Scientist: How does a small protein grip a site that mixes an exposed strand edge, greasy side chains and scattered charges? Our target is aralkylamine N-acetyltransferase from aphids (Aphididae), and the design is an 89-residue minibinder.

Target sequence: MTFMAVSQTGDIMGVILNNIMHRDDEEEDEEDDETCNDNLKFKDIVVLLDKIKREANVFAQYKNVNRILEIKIVTVNEAYRGQGVCKALIDKTKEYALEMGCQMIYVECTSHYSAKAVERLGFQCIYSLAYNDYVNEHGEMVFKTQSPHRGAKVFVLPL

Starting binder: QKLKLVLLSLSVSKDPKEIEKANKYLNPSGKSPREKVDEMIELMRKNAKKNDPVMLYRVEKFKKEVEEKLKALGPGAKIFFDPVDVRDN

The two are predicted to dock like this:
Amino acid sequence: MTFMAVSQTGDIMGVILNNIMHRDDEEEDEEDDETCNDNLKFKDIVVLLDKIKREANVFAQYKNVNRILEIKIVTVNEAYRGQGVCKALIDKTKEYALEMGCQMIYVECTSHYSAKAVERLGFQCIYSLAYNDYVNEHGEMVFKTQSPHRGAKVFVLPL
Amino acid sequence: QKLKLVLLSLSVSKDPKEIEKANKYLNPSGKSPREKVDEMIELMRKNAKKNDPVMLYRVEKFKKEVEEKLKALGPGAKIFFDPVDVRDN
């Protein structure tokens, strides 16, 4: 489910993309159409995302939860920041999640801004991975970043 | 000053009645629903330009999913946006 916030002039103020996770869902496993060299970076990202989900292990932590709404992306147009757009998108997403029988909202935040935004809205961090600590079998950082703050955090909001 | 916003949900359908409902909230922009999806994708890419490769991956996956849904419904399938919350804050 995708929600888009628009202004009175039709300008895009923000977007939220979400999916529903069920206990025992299987991952989609192919990214092959333009696979060769251009997909090497996406392979590393897929491996990272699999690690995050496996280690956060949300369904094992919450044994009574069988249906979760996952926020894939939440984006606020920079021109409209500070005006409650993120809260409006999240509030609508909560309503939708309850209508669909979801018991929790789950989000993997890969930016400091998104992590702070959901934290201010009452989401609780259950997992954290710093990219500086994410290395391959040779001890080399998989994602080179200029900031030690770069990483992924998993947040949840019980409904 | 109250912030006025409209929340729209993205849909794909062949039903003309569903498609017409959303047009009044997009008409001030002068852009079609497809053009709005493209604008939405570009907004998400622009925010991901701050060296967020996970976000870039998710944006490209979303774009692929929209294309696949249009293809699966076949000729005459159209993107549209349903109003789901109209706020006069």
């Amino acid at each position: 489910m995708t929600f888009m916030a628009v202004s009175q002039t039709g300008d895009i103020m923000g977007v939220i993309l979400n999916n529903i996770m069920h206990r025992d869902d299987e991952e989609e496993d192919e990214e092959d159409d333009e696979t060769c060299n251009d997909n090497l970076k996406f392979k590393d990202i897929v491996v990272l995302l699999d690690k995050i989900k496996r280690e956060a292990n949300v369904f094992a932590q919450y044994k009574n939860v069988n249906r979760i709404l996952e926020i894939k992306i939440v984006t606020v147009n920079e021109a409209y920041r500070g005006q409650g757009v993120c809260k409006a998108l999240i509030d609508k997403t909560k309503e939708y999640a309850l209508e669909m029988g979801c018991q929790m909202i789950y989000v993997e935040c890969t930016s400091h801004y998104s992590a702070k935004a959901v934290e201010r809205l009452g989401f609780q961090c259950i997992y954290s991975l710093a990219y500086n600590d994410y290395v391959n079998e040779h001890g080399e950082m998989v994602f080179k970043t200029q900031s030690p703050h770069r990483g992924a955090k998993v947040f949840v909001l019980p409904l | 000053q109250k912030l006025k916003l409209v929340l729209l949900s993205l849909s794909v359908s062949k039903d003309p009645k569903e498609i017409e409902k959303a047009n009044k909230y997009l008409n001030p922009s002068g852009k079609s629903p497809r053009e709005k999806v493209d604008e939405m994708i570009e907004l998400m890419r622009k925010n991901a330009k701050k060296n967020d490769p996970v976000m870039l991956y998710r944006v490209e996956k979303f774009k692929k999913e929209v294309e696949e849904k249009l293809k699966a419904l076949g000729p005459g399938a159209k993107i549209f946006f349903d109003p789901v919350d109209v706020r006069d804050n």

Colleague: It has to satisfy backbone and side chains together. The binder's first strand pairs with target Thr2, Met4 and Val6, its second strand reaches target Lys92, and its second and third helices cover a surface including target Phe42, Ile73 and Thr75. These structures and all the outcomes are computed predictions, not measurements.

Scientist: What do the loop substitutions p.Tyr25Arg and p.Asn51Leu do?

Colleague: Predicted binding is about the same, so the starting design remains the incumbent, the best so far on which each variant is built. Binder position 25 has no lasting target contact either way. Leu51 gains a hydrogen bond involving backbone with target Arg150, without evident benefit.

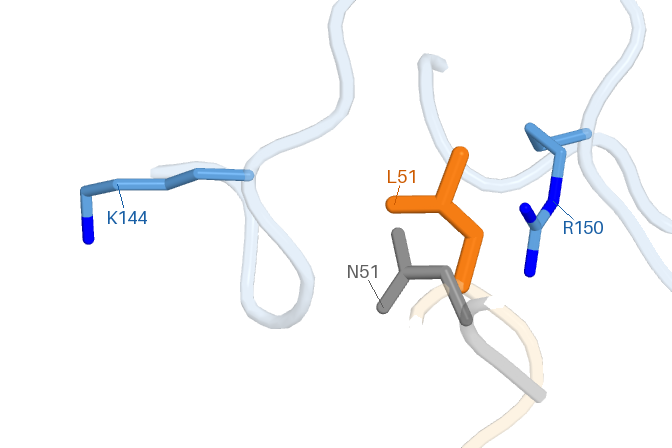
Binder p.Asn51Leu is shown with the old side chain gray, the new one orange, and target Lys144 and Arg150 blue. Each close-up shows one of several predicted models, with close polar atoms joined by dashes; the description keeps to bonds found in a majority of the models.

Scientist: And p.Val6Ile with p.Leu7Ile, in the first strand?

Colleague: The modelled interaction gets stronger, and this variant becomes the incumbent. Binder position 6 keeps its contacts. Ile7 stays against target Lys92 but exchanges target Ala5 for Phe3 and Ala88. Beta-branched isoleucine suits strands and may fit better here, though neither substitution is tested alone.

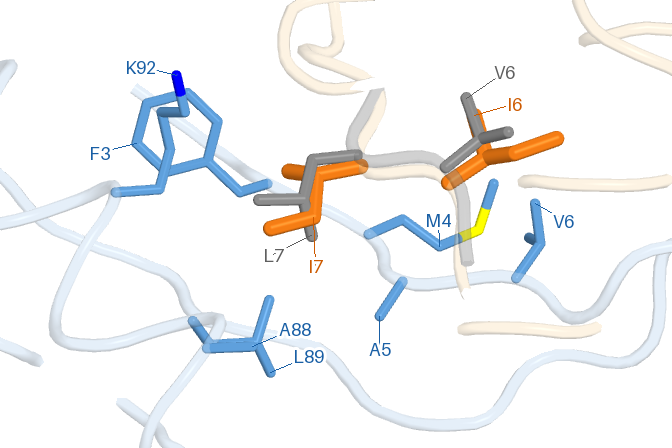
Binder p.Leu7Ile and p.Val6Ile appear with target Phe3, Val6, Ala88 and Lys92.

Scientist: What about p.Leu8Phe, p.Tyr57Leu, p.Val59Gly and p.Asn89Asp?

Colleague: The set is predicted to be harmless, but is not kept. On the strand, Phe8 adds packing with target Met4. In the third helix, Leu57 retains target Phe42 but loses Ile45, Val46 and Leu49, so gains and losses may cancel. Binder position 59 still only grazes the target, and 89 stays clear.

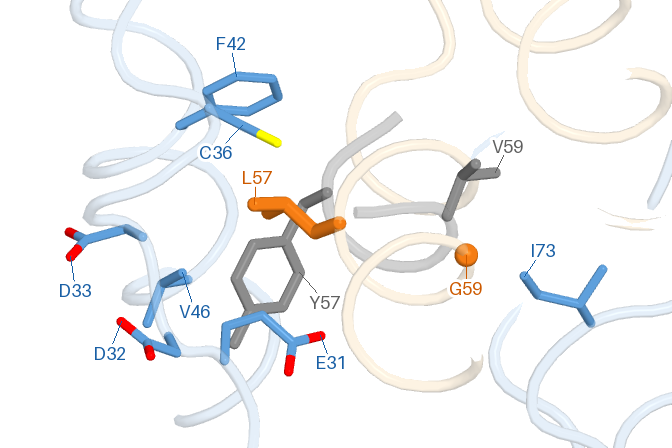
Binder p.Tyr57Leu and p.Val59Gly appear with target Phe42, Val46 and Ile73.

Scientist: How do p.Pro53Arg, p.Tyr57Gln, p.Arg58Ile and p.Asp85Glu fare?

Colleague: Predicted binding is far weaker, and the incumbent stays. In the third helix, Ile58 loses arginine's salt bridge to target Glu108, Gln57 gives up much of tyrosine's hydrophobic contact, and position 53 shifts from target Phe143 to Phe42. These changes plausibly outweigh Glu85's new salt bridge to target Lys92.

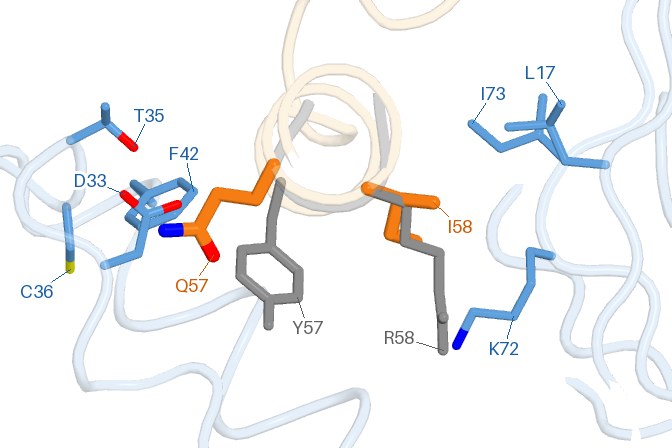
Binder p.Tyr57Gln and p.Arg58Ile appear with target Phe42, Lys72 and Ile73, the old binder overlaid on the new pose.

Scientist: What happens with p.Asn47Ser and p.Asp52Ser?

Colleague: The modelled interaction hardly changes, and neither is adopted. The shorter Ser47, in the second helix, loses a hydrogen bond to the backbone of target Val76. In the following loop, Ser52 preserves the bond to target Thr110, suggesting that this contact needs no charge.

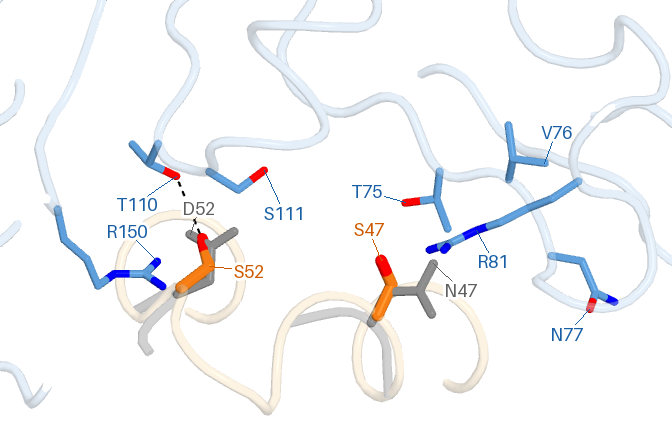
Binder p.Asp52Ser and p.Asn47Ser appear with target Thr75, Val76 and Thr110.

Scientist: And p.Leu5Lys, p.Ile6Val, p.Leu8Ala and p.Lys78Ala?

Colleague: That combination is predicted to be harmful and is dropped. Strand pairing survives, but the smaller binder residues at 6 and 8 no longer rest against target Val6, and Lys5 loses target Ala88. Binder Val84 also loses its hydrogen bond to target Lys92. Position 78 is outside the interface, so thinner strand packing is a likely cause.

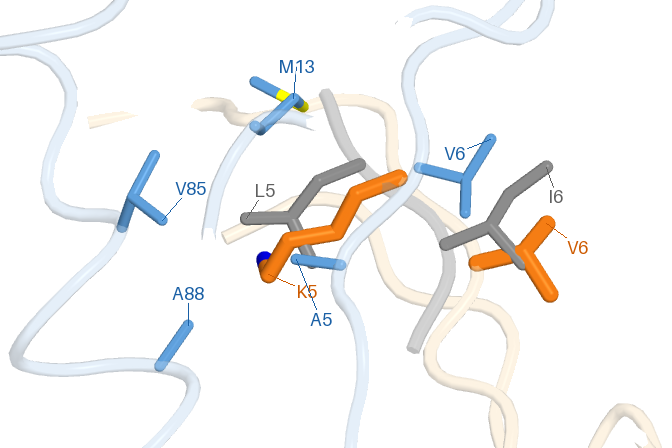
Binder p.Leu5Lys and p.Ile6Val appear with target Val6, Met13 and Ala88.

Scientist: What about p.Ile6Val, p.Leu8Trp, p.Ser9Arg and p.Arg87Tyr?

Colleague: Predicted binding is stronger, making this the new incumbent. Trp8's broad ring covers target Met4 as well as Val6, and the long Arg9 reaches target Met1 besides Phe3. On the second strand, Tyr87 newly touches target Ala88 and hydrogen-bonds to its backbone. Together these may more than repay the packing lost at binder position 6.

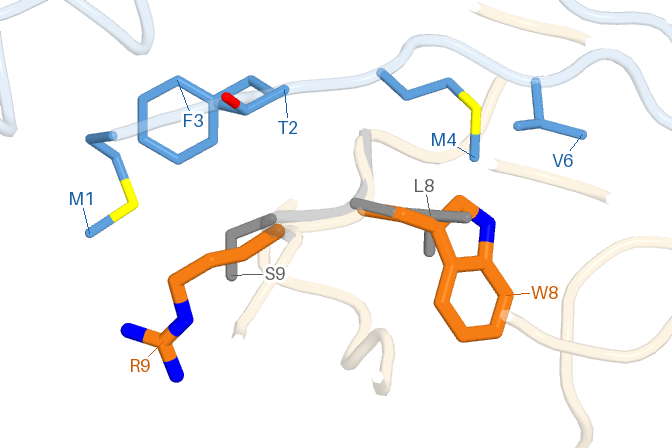
Binder p.Leu8Trp and p.Ser9Arg appear with target Met1, Phe3, Met4 and Val6.

Scientist: How about p.Leu3Thr with p.Lys36Met?

Colleague: They leave predicted binding about level, so the incumbent stands. Thr3, in a loop, gains a hydrogen bond to target Gln83 and trades target Gly84 for Met13. Met36, in the second helix, replaces a hydrogen bond to target Gly10 with nonpolar contact to target Met4 and Ile12, apparently an even exchange overall.

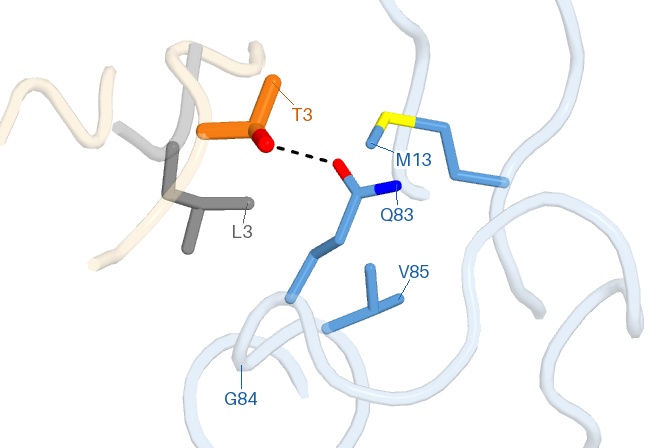
Binder p.Leu3Thr appears with target Met13, Gln83 and Gly84.

Scientist: What comes of p.Val54Met and p.Asp85Asn?

Colleague: The pair is predicted to be harmless and is not carried forward. Met54 leaves target Leu49 and extends to Ile45, Leu48, Tyr131 and Phe143, while Asn85 removes a negative charge near target Glu95. However, binder Asn47 and Asn51 lose hydrogen bonds, which may offset those gains.

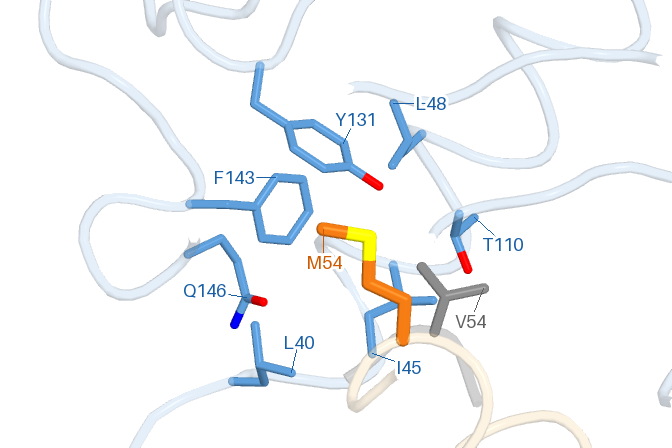
Binder p.Val54Met appears with target Ile45, Leu48, Tyr131 and Phe143.

Scientist: And p.Leu3Ile, p.Leu5Glu, p.Glu35Gln and p.Asn51Asp?

Colleague: The modelled interaction gets weaker, so none is kept. Glu5 loses leucine's contact with target Ala5 and Met13, a nonpolar patch probably ill suited to a carboxylate. Ile3 moves onto target Met13 and Ala88, and position 35 stays uninvolved. Binder positions 51 and 84 also lose their hydrogen bonds, so the blame may be shared.

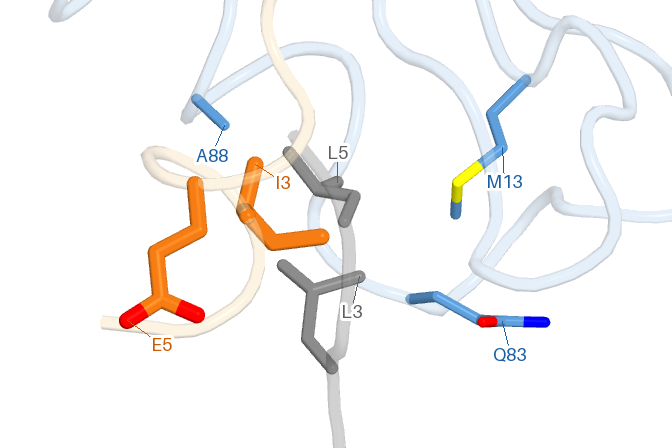
Binder p.Leu3Ile and p.Leu5Glu appear with target Met13, Gln83 and Ala88, the old binder overlaid on the new pose.

Scientist: What do p.Leu5Gly and p.Leu43Met do?

Colleague: Predicted binding holds steady, and the incumbent is unchanged. Gly5 merely brushes the target, but Met43 in the second helix picks up target Gly14, Val15 and Thr75, and binder Lys4 pairs its backbone with target Gln8. Losing the side chain at position 5 seems tolerable when other contacts form.

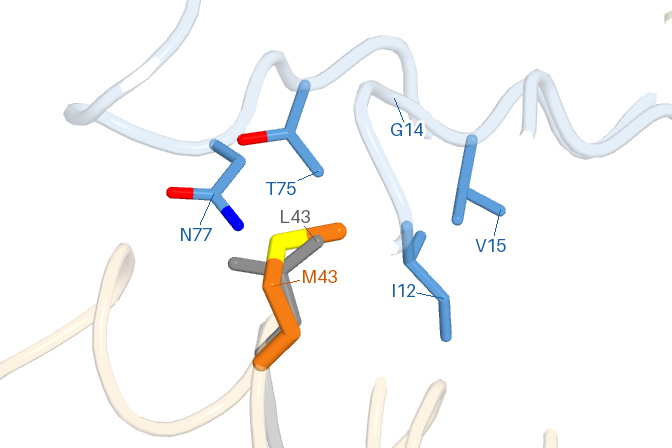
Binder p.Leu43Met appears with target Ile12, Val15, Thr75 and Asn77.

Scientist: How do p.Arg9Gln, p.Lys36Val, p.Asp52Glu and p.Phe62Gln fare?

Colleague: They are predicted to be very harmful and are discarded. Glu52 shifts its hydrogen bond from target Thr110 to Ser111, Val36 cannot keep lysine's bond to target Gly10, and binder Val84 leaves target Lys92. Gln9 and Gln62 keep their neighbours, though an amide may suit target Leu17 less than Phe62's ring does. No single cause stands out.

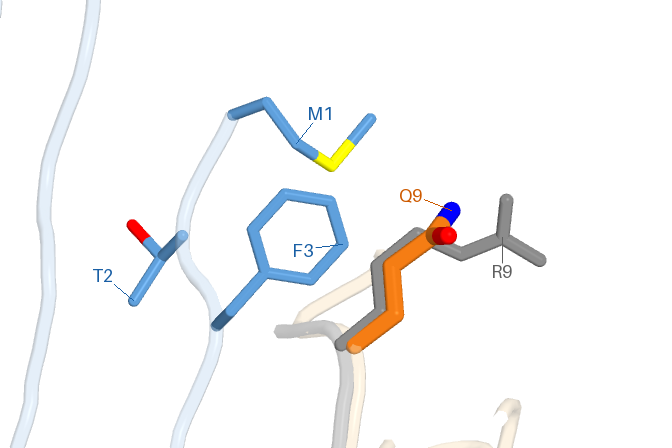
Binder p.Arg9Gln appears with target Met1, Thr2 and Phe3.

Scientist: And the helix substitutions p.Lys50Met and p.Val59Ala?

Colleague: Little changes in predicted binding, so the incumbent stays. Met50 forfeits lysine's salt bridge to target Glu78, suggesting that this ion pair contributes little. Binder position 59 only skims target Ile73 with either side chain.

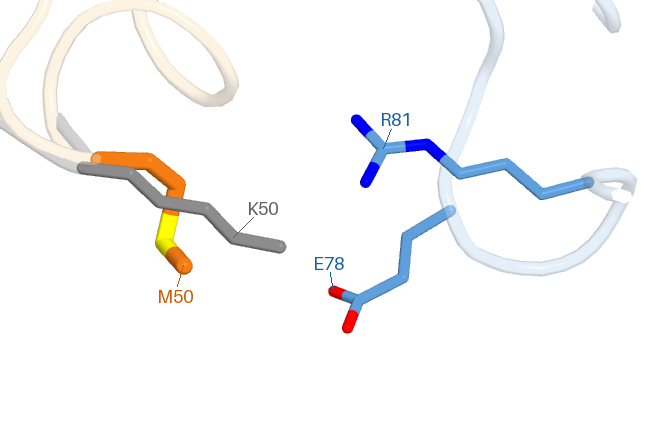
Binder p.Lys50Met appears with target Glu78 and Arg81.

Scientist: What about p.Leu5Phe, p.Trp8Ala, p.Leu10Pro and p.Asn47Asp?

Colleague: Predicted binding is weaker, and the variant is set aside. Ala8 loses tryptophan's cover of target Met4 and Val6. Pro10, lacking an amide hydrogen, no longer pairs with target Thr2, and binder Val84 loses its hydrogen bond. Phe5 adds target Val85 and Ala88, and Asp47 trades its hydrogen bond for a salt bridge to target Arg81, but these apparently cannot compensate.

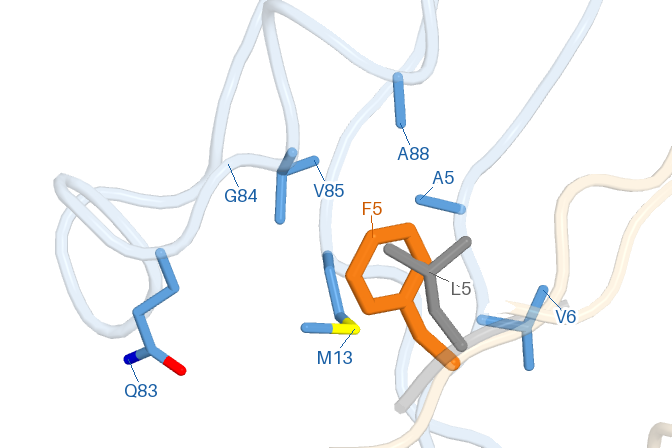
Binder p.Leu5Phe appears with target Ala5, Met13, Val85 and Ala88.

Scientist: What happens with p.Val59Ser and p.Val84Ile?

Colleague: The modelled interaction is much the same, and neither is adopted. Ile84 preserves valine's contacts with target Phe3 and Lys92, hydrogen bond included, as fits a conservative change. Ser59 remains at the fringe of the interface.

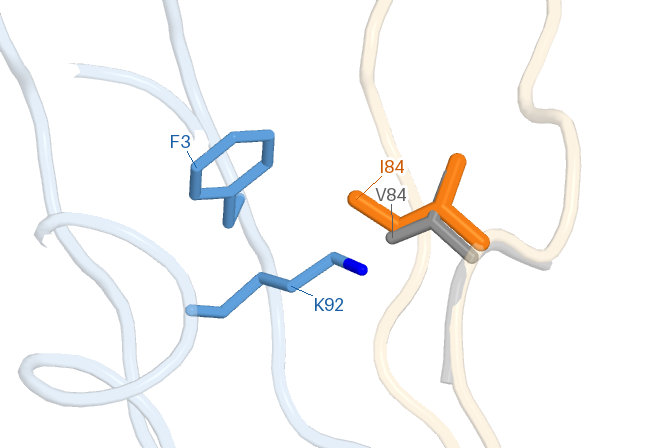
Binder p.Val84Ile appears with target Phe3 and Lys92.

Scientist: And p.Met44Tyr with p.Lys61Arg?

Colleague: The modelled interaction gets much weaker, leaving the incumbent in place. Tyr44, in the second helix, keeps target Ile73 and Thr75 but swaps Leu17 for Val15. Arg61 moves a salt bridge from target Glu30 to Asp33, and binder Tyr57 loses its hydrogen bond to that glutamate. A rigid ring may fit worse than flexible methionine, but the two effects cannot be separated.

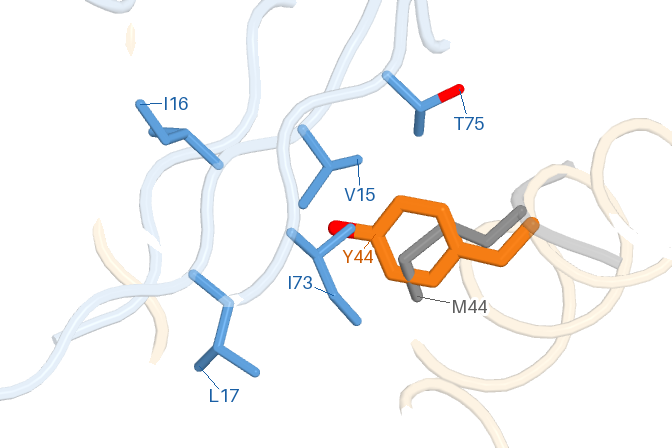
Binder p.Met44Tyr appears with target Val15, Leu17, Ile73 and Thr75.

Scientist: How about p.Leu3Thr, p.Arg9Gln, p.Pro53Tyr and p.Phe62Leu?

Colleague: Predicted binding is far weaker, and none is kept. Tyr53 meets target Lys41 and Ile45 instead of Leu40 and Phe143, while binder Met44 loses target Leu17 and Thr75. Thr3 again bonds to target Gln83. Gln9 and Leu62 keep their partners, so contacts do not explain any cost there. Replacing the proline at the start of the third helix may disturb how the helices sit.

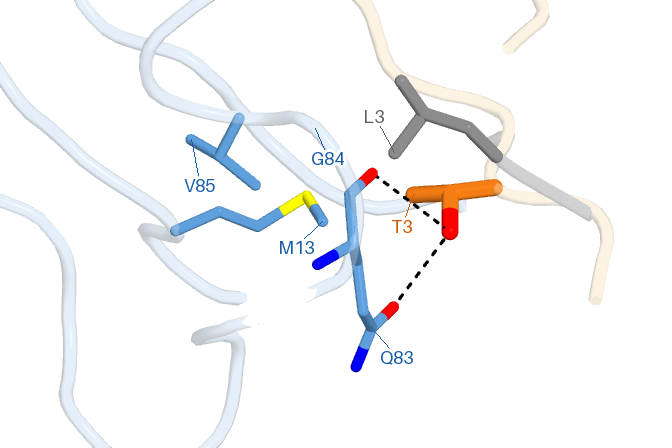
Binder p.Leu3Thr appears with target Met13, Gln83 and Val85.

Scientist: Which design is best overall?

Colleague: The one carrying p.Leu7Ile, p.Leu8Trp, p.Ser9Arg and p.Arg87Tyr, with position 6 back to valine. Its predicted binding is stronger than the starting design's, and its interface is modelled with confidence.

Final binder: QKLKLVIWRLSVSKDPKEIEKANKYLNPSGKSPREKVDEMIELMRKNAKKNDPVMLYRVEKFKKEVEEKLKALGPGAKIFFDPVDVYDN

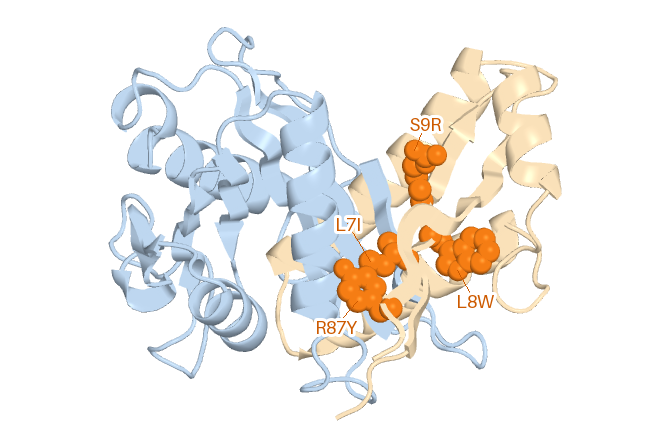
The final complex shows the target in pale blue and the binder in pale orange, with side chains that differ from the start as orange spheres.

Scientist: So what does this target want from a binder?

Colleague: The predictions favor a strand paired through binder positions 6, 8 and 10, with isoleucine at 7, a large aromatic at 8 and a long arginine at 9, supported by Tyr87. Those gains arrive in groups, so individual credit is uncertain. Valine or isoleucine serves at 84, whose hydrogen bond to target Lys92 disappears in several variants with weaker predicted binding. In the binder's helical region, they favor keeping flexible, nonpolar Met44, a short polar residue at 52 for target Thr110, Pro53, positive Arg58 opposite target Glu108, and aromatic Phe62. Binder positions 50 and 59 look permissive.

The combined substitutions argue against charge at binder position 5, alanine at 8, proline in the paired strand, a ring at 44, bulky residues at 53 and loss of the charge at 58. Extra contacts alone do not ensure stronger predicted binding, especially when existing ones are lost.